Q: The target is an Actinomadura DUF7674 family protein: MVGELAHAQLIPMLVEAVPEFWSIYLDDVDDDGEPLTHVLFGVDLTPYVLDAHQRGRSELVQRCLTFFEHVLTVGDKRSREVIVTSFVYQVGPWDPEMASFISQWPPALAESARQQGWSGTS

The starting binder is a nanobody, numbered sequentially: DVQLVESGGGLVQAGGSLRLSCAASGFTFSSYNMYWGRQAPGKGREWVSGINRGGSITAYASSVKGRFTISRDNAKNTLYLQMNNLKPEDTALYYCVKDDPDAPPSLRGFDEYMYWGQGTQVTVSS

The two are predicted to dock like this:
Amino acid sequence: MVGELAHAQLIPMLVEAVPEFWSIYLDDVDDDGEPLTHVLFGVDLTPYVLDAHQRGRSELVQRCLTFFEHVLTVGDKRSREVIVTSFVYQVGPWDPEMASFISQWPPALAESARQQGWSGTS
Amino acid sequence: DVQLVESGGGLVQAGGSLRLSCAASGFTFSSYNMYWGRQAPGKGREWVSGINRGGSITAYASSVKGRFTISRDNAKNTLYLQMNNLKPEDTALYYCVKDDPDAPPSLRGFDEYMYWGQGTQVTVSS
Repeated sequence: MVGELAHAQLIPMLVEAVPEFWSIYLDDVDDDGEPLTHVLFGVDLTPYVLDAHQRGRSELVQRCLTFFEHVLTVGDKRSREVIVTSFVYQVGPWDPEMASFISQWPPALAESARQQGWSGTS
Repeated sequence: DVQLVESGGGLVQAGGSLRLSCAASGFTFSSYNMYWGRQAPGKGREWVSGINRGGSITAYASSVKGRFTISRDNAKNTLYLQMNNLKPEDTALYYCVKDDPDAPPSLRGFDEYMYWGQGTQVTVSS
């Protein structure tokens, strides 16, 4: 019986979907203990995704976006708010420089970006 | 000089077990996250398992979770991989991998920014 994705599962599911991120996650835990999800996503994961995009790591970026879309689709309110505030907002949907990147986003992510100022061109 | 020397590979029947070891030297072993990677014939290198500096936190690729156990002995500068219930698809050259915290974030775990040992061959017959 599959219910809402609970917030406690957010980090475990992230690192299973994107095991490449383990090195950064392990550093955080060793340095500061288990991080708050807003901090991990906003401080570490969002720059990681943007760096991957700039370097043309398209498969890695798509796995990250697929994970975020899954959380927005089946996650509890707390998990969805992490994606909305610590990823979508941090990307800067109002910024025209981000429009081409955001145009590739799956539906729930794209709608979140639209709600935060993305013009919606696709 | 960073040196990573893997051992313990071999030929094993499906369902069998192997224990890989990696002797590390040339750096302060206990200060770095460590990983096991592998490369199957005709495929790129892939991440298998990771362990933090103190050994308290581990991670596994979904294909090996529940079957493989990573561990480390910081007093002996040695990394381990216990592999149980081996399958033919586990056939690969297995590498000990040292983290590079100075690499760009999305490139950590890729060949050009991490030190990989020479590898030890694991062959699983069906």

A: Every structure and binding effect here is predicted, not measured.

Q: Binder Ile57 rests against target Leu26 and Val29, and binder Asp99 lies near the like-charged target Asp27. What does Ile57→Thr + Asp99→Glu do to binding?

A: It greatly improves predicted binding, and this design becomes the parent sequence. Thr57 keeps both contacts. Glu99, still near Asp27, hydrogen-bonds to target Ser23, and binder Phe110 gains target Leu60. Glutamate's longer reach may help, though neither substitution is isolated.

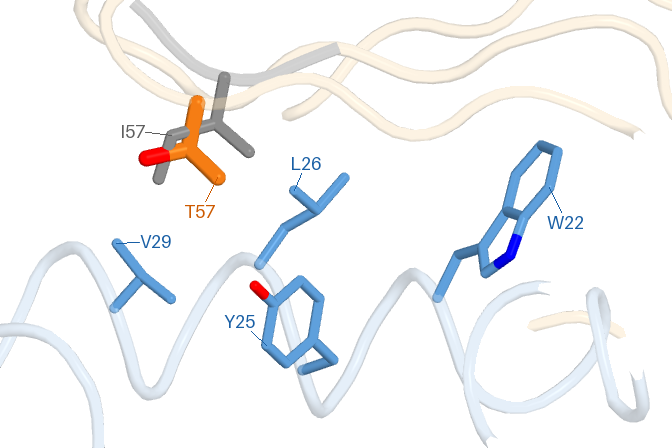
Ile57→Thr beside target Leu26 and Val29, with the old side chain gray, the new orange and the target blue. Each close-up shows one of several predicted models, with close polar atoms joined by dashes; the text goes by what most predictions agree on, which may be fewer bonds.

Q: Binder Arg53 forms a salt bridge with target Asp30, and binder Ser106 hydrogen-bonds to target Asp51. True or false: Arg53→Lys + Ser106→Thr favors binding.

A: False; predicted binding falls sharply. Thr106 keeps the hydrogen bond and adds contacts, but Lys53 only grazes Asp30. The lost salt bridge may contribute in this combination.

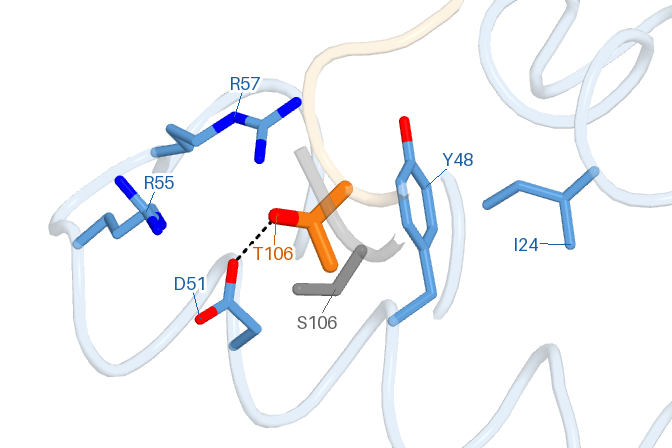
Ser106→Thr near target Tyr48, Asp51 and Arg57.

Q: Does Asn52→Thr + Leu107→Gln + Arg108→His + Gly109→Ile gain affinity?

A: In the parent sequence, Asn52 hydrogen-bonds to target Asp30, Leu107 touches target Arg55, Arg108 bonds with target Ser23 and Asp27, and Gly109 skims the surface. Predicted affinity drops steeply, with no reliable bound arrangement. Removing several polar links is a plausible cause.

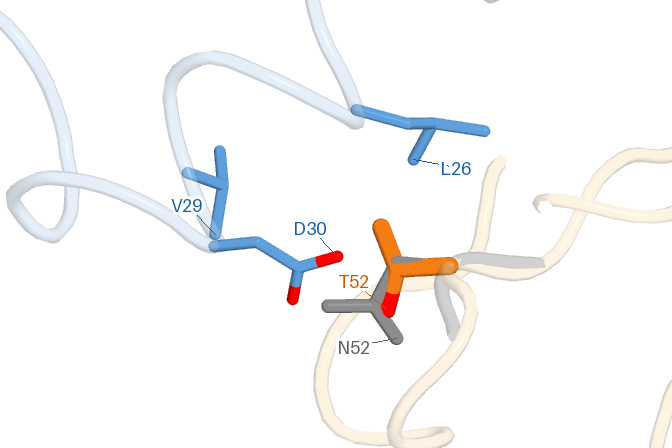
Asn52→Thr overlaid on the parent's pose, near target Leu26, Val29 and Asp30.

Q: Binder Asn33 hydrogen-bonds to the target's Asp27 and Ser23 backbone, while binder Leu107 meets target Arg55. Is binding preserved with Asn33→Thr + Leu107→Phe?

A: No, modelled binding is much reduced. Phe107 still meets Arg55, but Thr33 loses the backbone bond, perhaps through shorter reach. Binder Glu112 also loses its salt bridge to target Arg57.

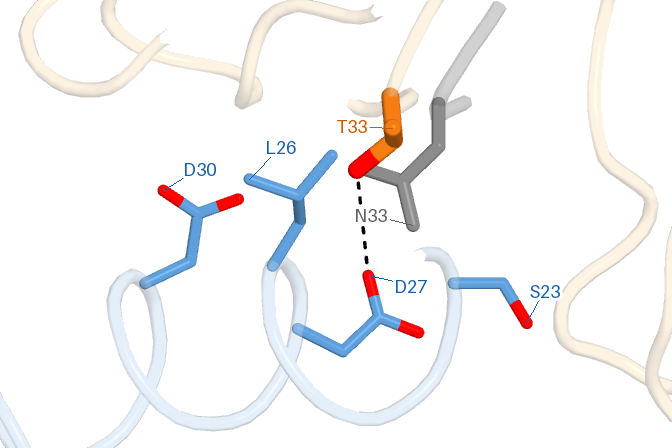
Asn33→Thr beside target Ser23, Leu26 and Asp27.

Q: What happens with Thr57→Leu + Glu99→Asp + Ser106→Arg + Leu107→Arg?

A: The old residues contact, respectively, the target's Leu26 and Val29 patch, Ser23, Asp51 and Arg55. Predicted binding decreases. Leu57 adds target Tyr25, but Asp99 lacks the Ser23 hydrogen bond and Arg107 brings positive charge near Arg55. Which change matters most is unclear.

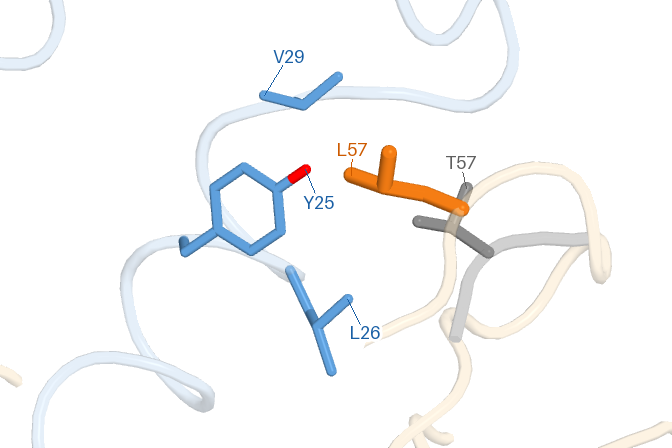
Thr57→Leu beside target Tyr25, Leu26 and Val29.

Q: Binder Asn33 bonds with target Ser23 and Asp27, and binder Tyr35 covers target Trp22, Ser23 and Leu26. How does Asn33→Ala + Tyr35→Val affect binding?

A: It severely impairs predicted binding, leaving the nanobody's placement uncertain. The smaller side chains probably sacrifice both hydrogen bonds and packing against this target helix.

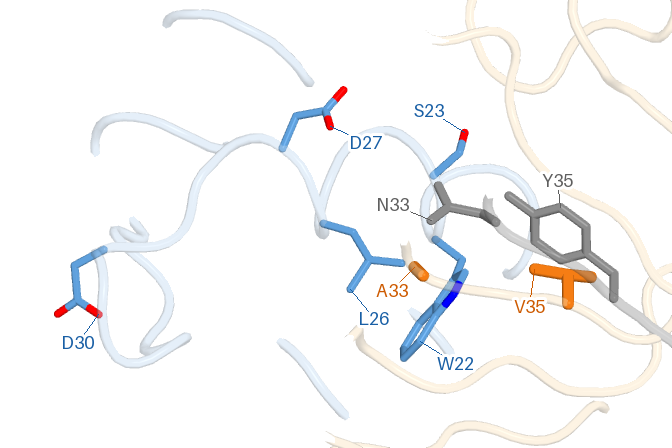
Asn33→Ala + Tyr35→Val near target Trp22, Ser23, Leu26 and Asp27.

Q: Binder Gly50 brushes target Trp22 and Leu26, and binder Thr57 lies against target Leu26 and Val29. True or false: Gly50→Arg + Thr57→Asp favors binding.

A: False; binding is predicted to be far weaker, and no dependable complex emerges. Two charges likely suit this hydrophobic patch poorly, and arginine may not fit where glycine sits.

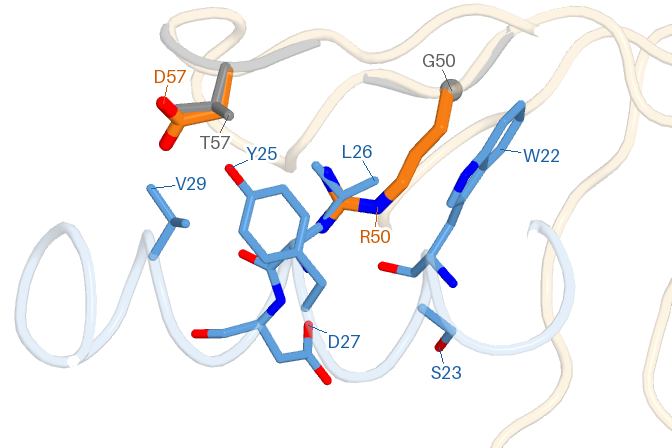
Gly50→Arg + Thr57→Asp overlaid on the parent's pose, near target Trp22, Leu26 and Val29.

Q: Binder Tyr32 has no consistent target contact, while binder Ala59 touches target Trp22. Does Tyr32→Asp + Ala59→Val gain affinity?

A: Yes, predicted affinity improves, and both substitutions join the parent sequence. Val59 reaches target Val15, Trp22, Tyr25 and Leu26, while Asp32 finds no steady partner. Fuller hydrophobic packing is the likely reason, though Asp32 could also contribute.

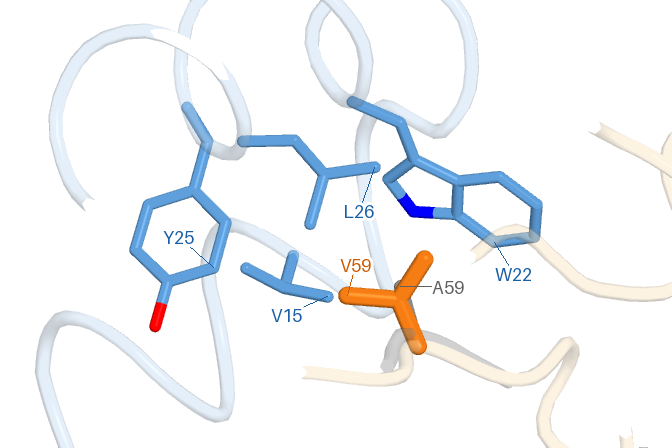
Ala59→Val among target Val15, Trp22, Tyr25 and Leu26.

Q: Binder Arg53 pairs with target Asp30 and Asp31, and binder Phe110 contacts target Glu20, Arg57 and Leu60. Is binding preserved with Arg53→Lys + Phe110→Tyr?

A: Yes, predicted binding is essentially preserved, and the parent sequence stays. Lys53 forms salt bridges with target Asp27 and Asp30, while Tyr110 hydrogen-bonds to Arg57 but loses the other two contacts. These exchanges may roughly balance.

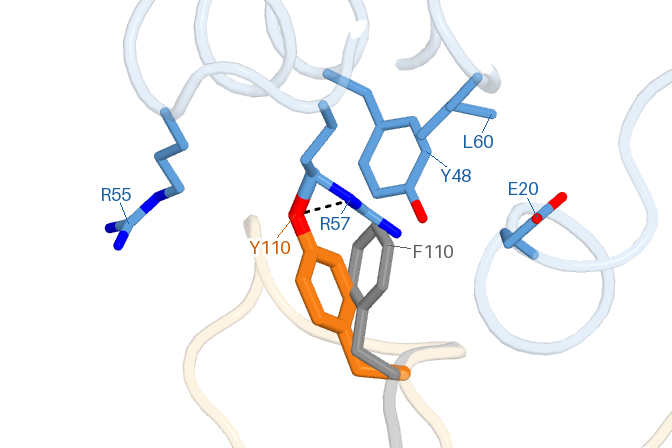
Phe110→Tyr near target Glu20, Arg57 and Leu60.

Q: Suppose the design carries Tyr35→Trp + Thr57→Ala + Ser106→Asp + Leu107→Gly. What happens?

A: Tyr35 and Thr57 both lean on target Leu26, Ser106 bonds with target Asp51, and Leu107 touches target Arg55. Computed binding decreases greatly. Trp35 keeps its position's contacts, but Ala57 loses Leu26, Asp106 and Gly107 scarcely reach the target, and binder Arg108 loses target Ser23 and Asp27. Repulsion from Asp51 and glycine's flexibility may displace the binder's CDR3 loop.

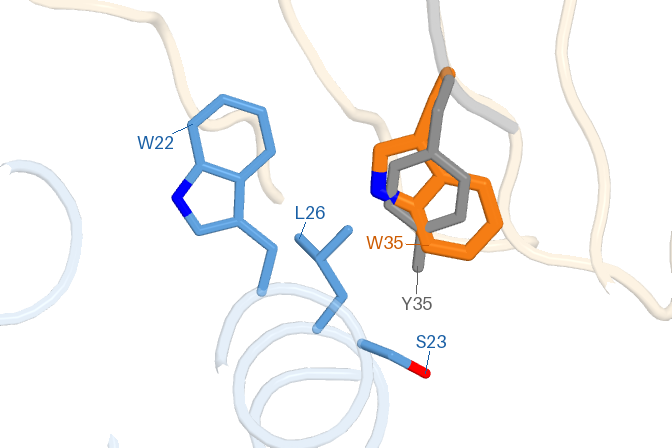
Tyr35→Trp beside target Trp22, Ser23 and Leu26.

Q: Binder Gly50 lies just by target Trp22 and Leu26, and binder Arg53 pairs with target Asp30 and Asp31. What does Gly50→Tyr + Arg53→Phe do?

A: It strongly impairs predicted binding, with no trustworthy placement. Crowding at position 50 is again plausible, and phenylalanine cannot form salt bridges.

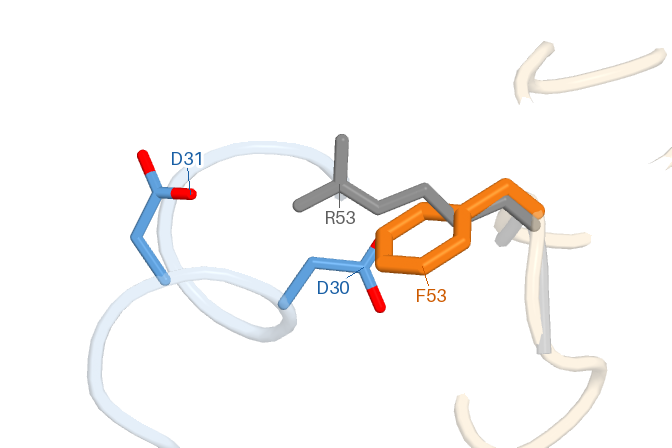
Arg53→Phe overlaid on the parent's pose, near target Asp30 and Asp31.

Q: Binder Tyr35 spans target Trp22, Ser23 and Leu26, while binder Gly54 grazes target Asp30. True or false: Tyr35→Asn + Gly54→Met favors binding.

A: False; expected binding is far poorer and the complex is uncertain. Losing the aromatic ring may be responsible, or methionine may strain the binder's CDR2 loop.

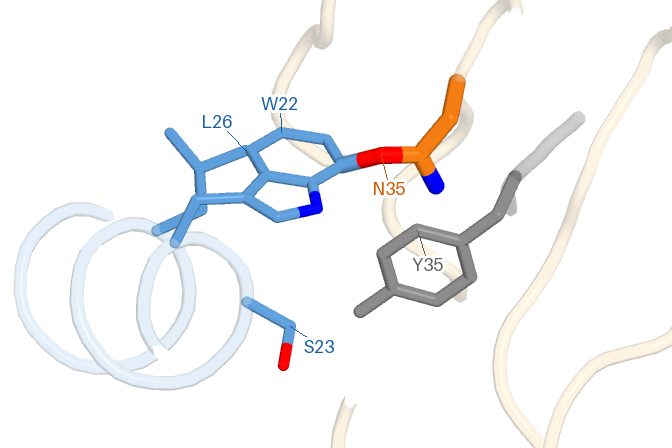
Tyr35→Asn beside target Trp22, Ser23 and Leu26.

Q: Does Arg53→Lys + Ser56→Val + Ala103→Leu + Leu107→Arg gain affinity?

A: Arg53 pairs with target Asp30 and Asp31, Leu107 meets target Arg55, and Ser56 and Ala103 lack stable contacts. Predicted affinity improves, making this the parent sequence. Lys53 touches Asp30 without a salt bridge, and the other three have no lasting target partner. The contacts don't explain the gain.

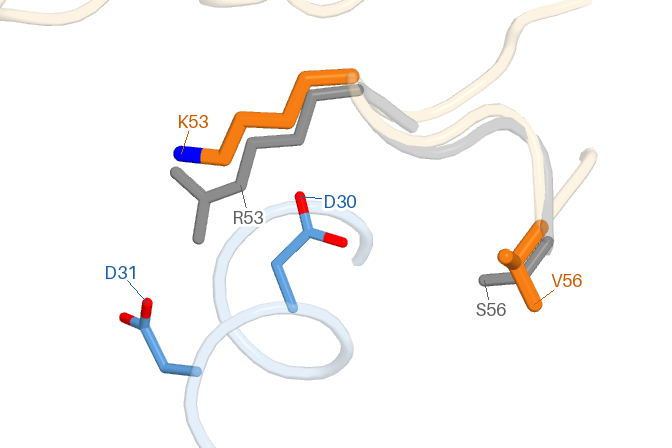
Arg53→Lys + Ser56→Val with target Asp30 and Asp31.

Q: Is binding preserved with Gly50→Met + Arg108→His + Phe110→Asp + Glu112→Gln?

A: Gly50 borders target Trp22, Arg108 and Glu112 form salt bridges with target Asp27 and Arg57 respectively, and Phe110 nestles against target Tyr48, Arg57 and Leu60. Predicted binding is greatly reduced, with no convincing bound structure. Crowding, lost charge pairs and lost aromatic packing could all contribute.

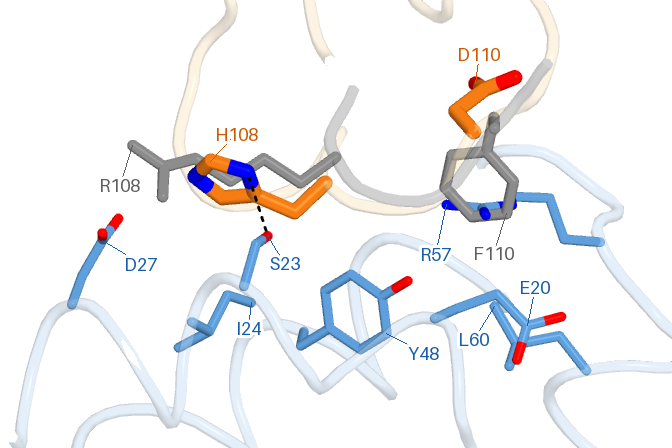
Arg108→His + Phe110→Asp near target Asp27, Tyr48, Arg57 and Leu60.

Q: Binder Asn33 contacts target Leu26 and Asp27, and binder Lys53 touches target Asp30. What happens with Asn33→His + Lys53→Ala?

A: Predicted binding stays about level, so the parent sequence stands. His33 keeps Leu26 and hydrogen-bonds to Asp27's side chain and backbone, while Ala53 hardly reaches Asp30. Histidine may offset a loss, or lysine may contribute little.

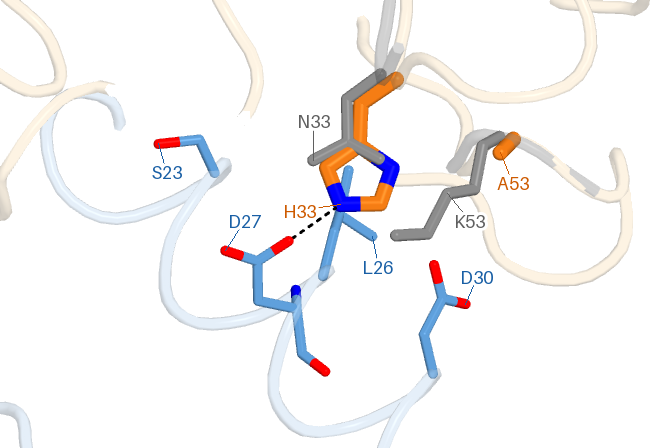
Asn33→His + Lys53→Ala near target Leu26, Asp27 and Asp30.

Q: Which design is best overall?

A: The one carrying Tyr32→Asp + Arg53→Lys + Ser56→Val + Ile57→Thr + Ala59→Val + Asp99→Glu + Ala103→Leu + Leu107→Arg. Its interface is confidently modelled, and its predicted binding far exceeds the starting design's.

Its sequence is: DVQLVESGGGLVQAGGSLRLSCAASGFTFSSDNMYWGRQAPGKGREWVSGINKGGVTTVYASSVKGRFTISRDNAKNTLYLQMNNLKPEDTALYYCVKEDPDLPPSRRGFDEYMYWGQGTQVTVSS

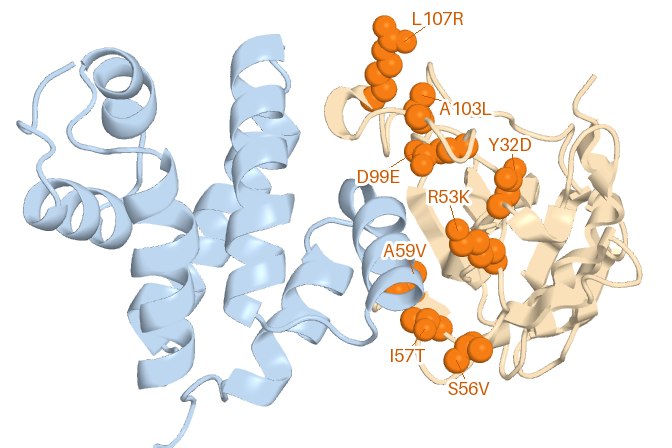
The final complex, with the target pale blue, the binder pale orange and the substituted side chains as orange spheres.

Q: What does this target want from a binder?

A: The predictions favor covering the target's Trp22, Tyr25, Leu26 and Val29 patch with uncharged binder side chains: aromatic Tyr35 and Trp47, and compact Thr57 and Val59. Around it, they favor hydrogen bonds from binder Asn33, Asn52 and Glu99 to target Asp27, Asp30 and Ser23, respectively. In the binder's CDR3, Arg108 and Glu112 complement target Asp27 and Arg57, and an aromatic ring at 110 adds packing. Binder positions 53 and 107 allow some variation.

They disfavor designs that put bulk at binder position 50, remove the ring at 35, or replace Ser106 or Arg108. Because the substitutions come in groups, each of these preferences is an inference.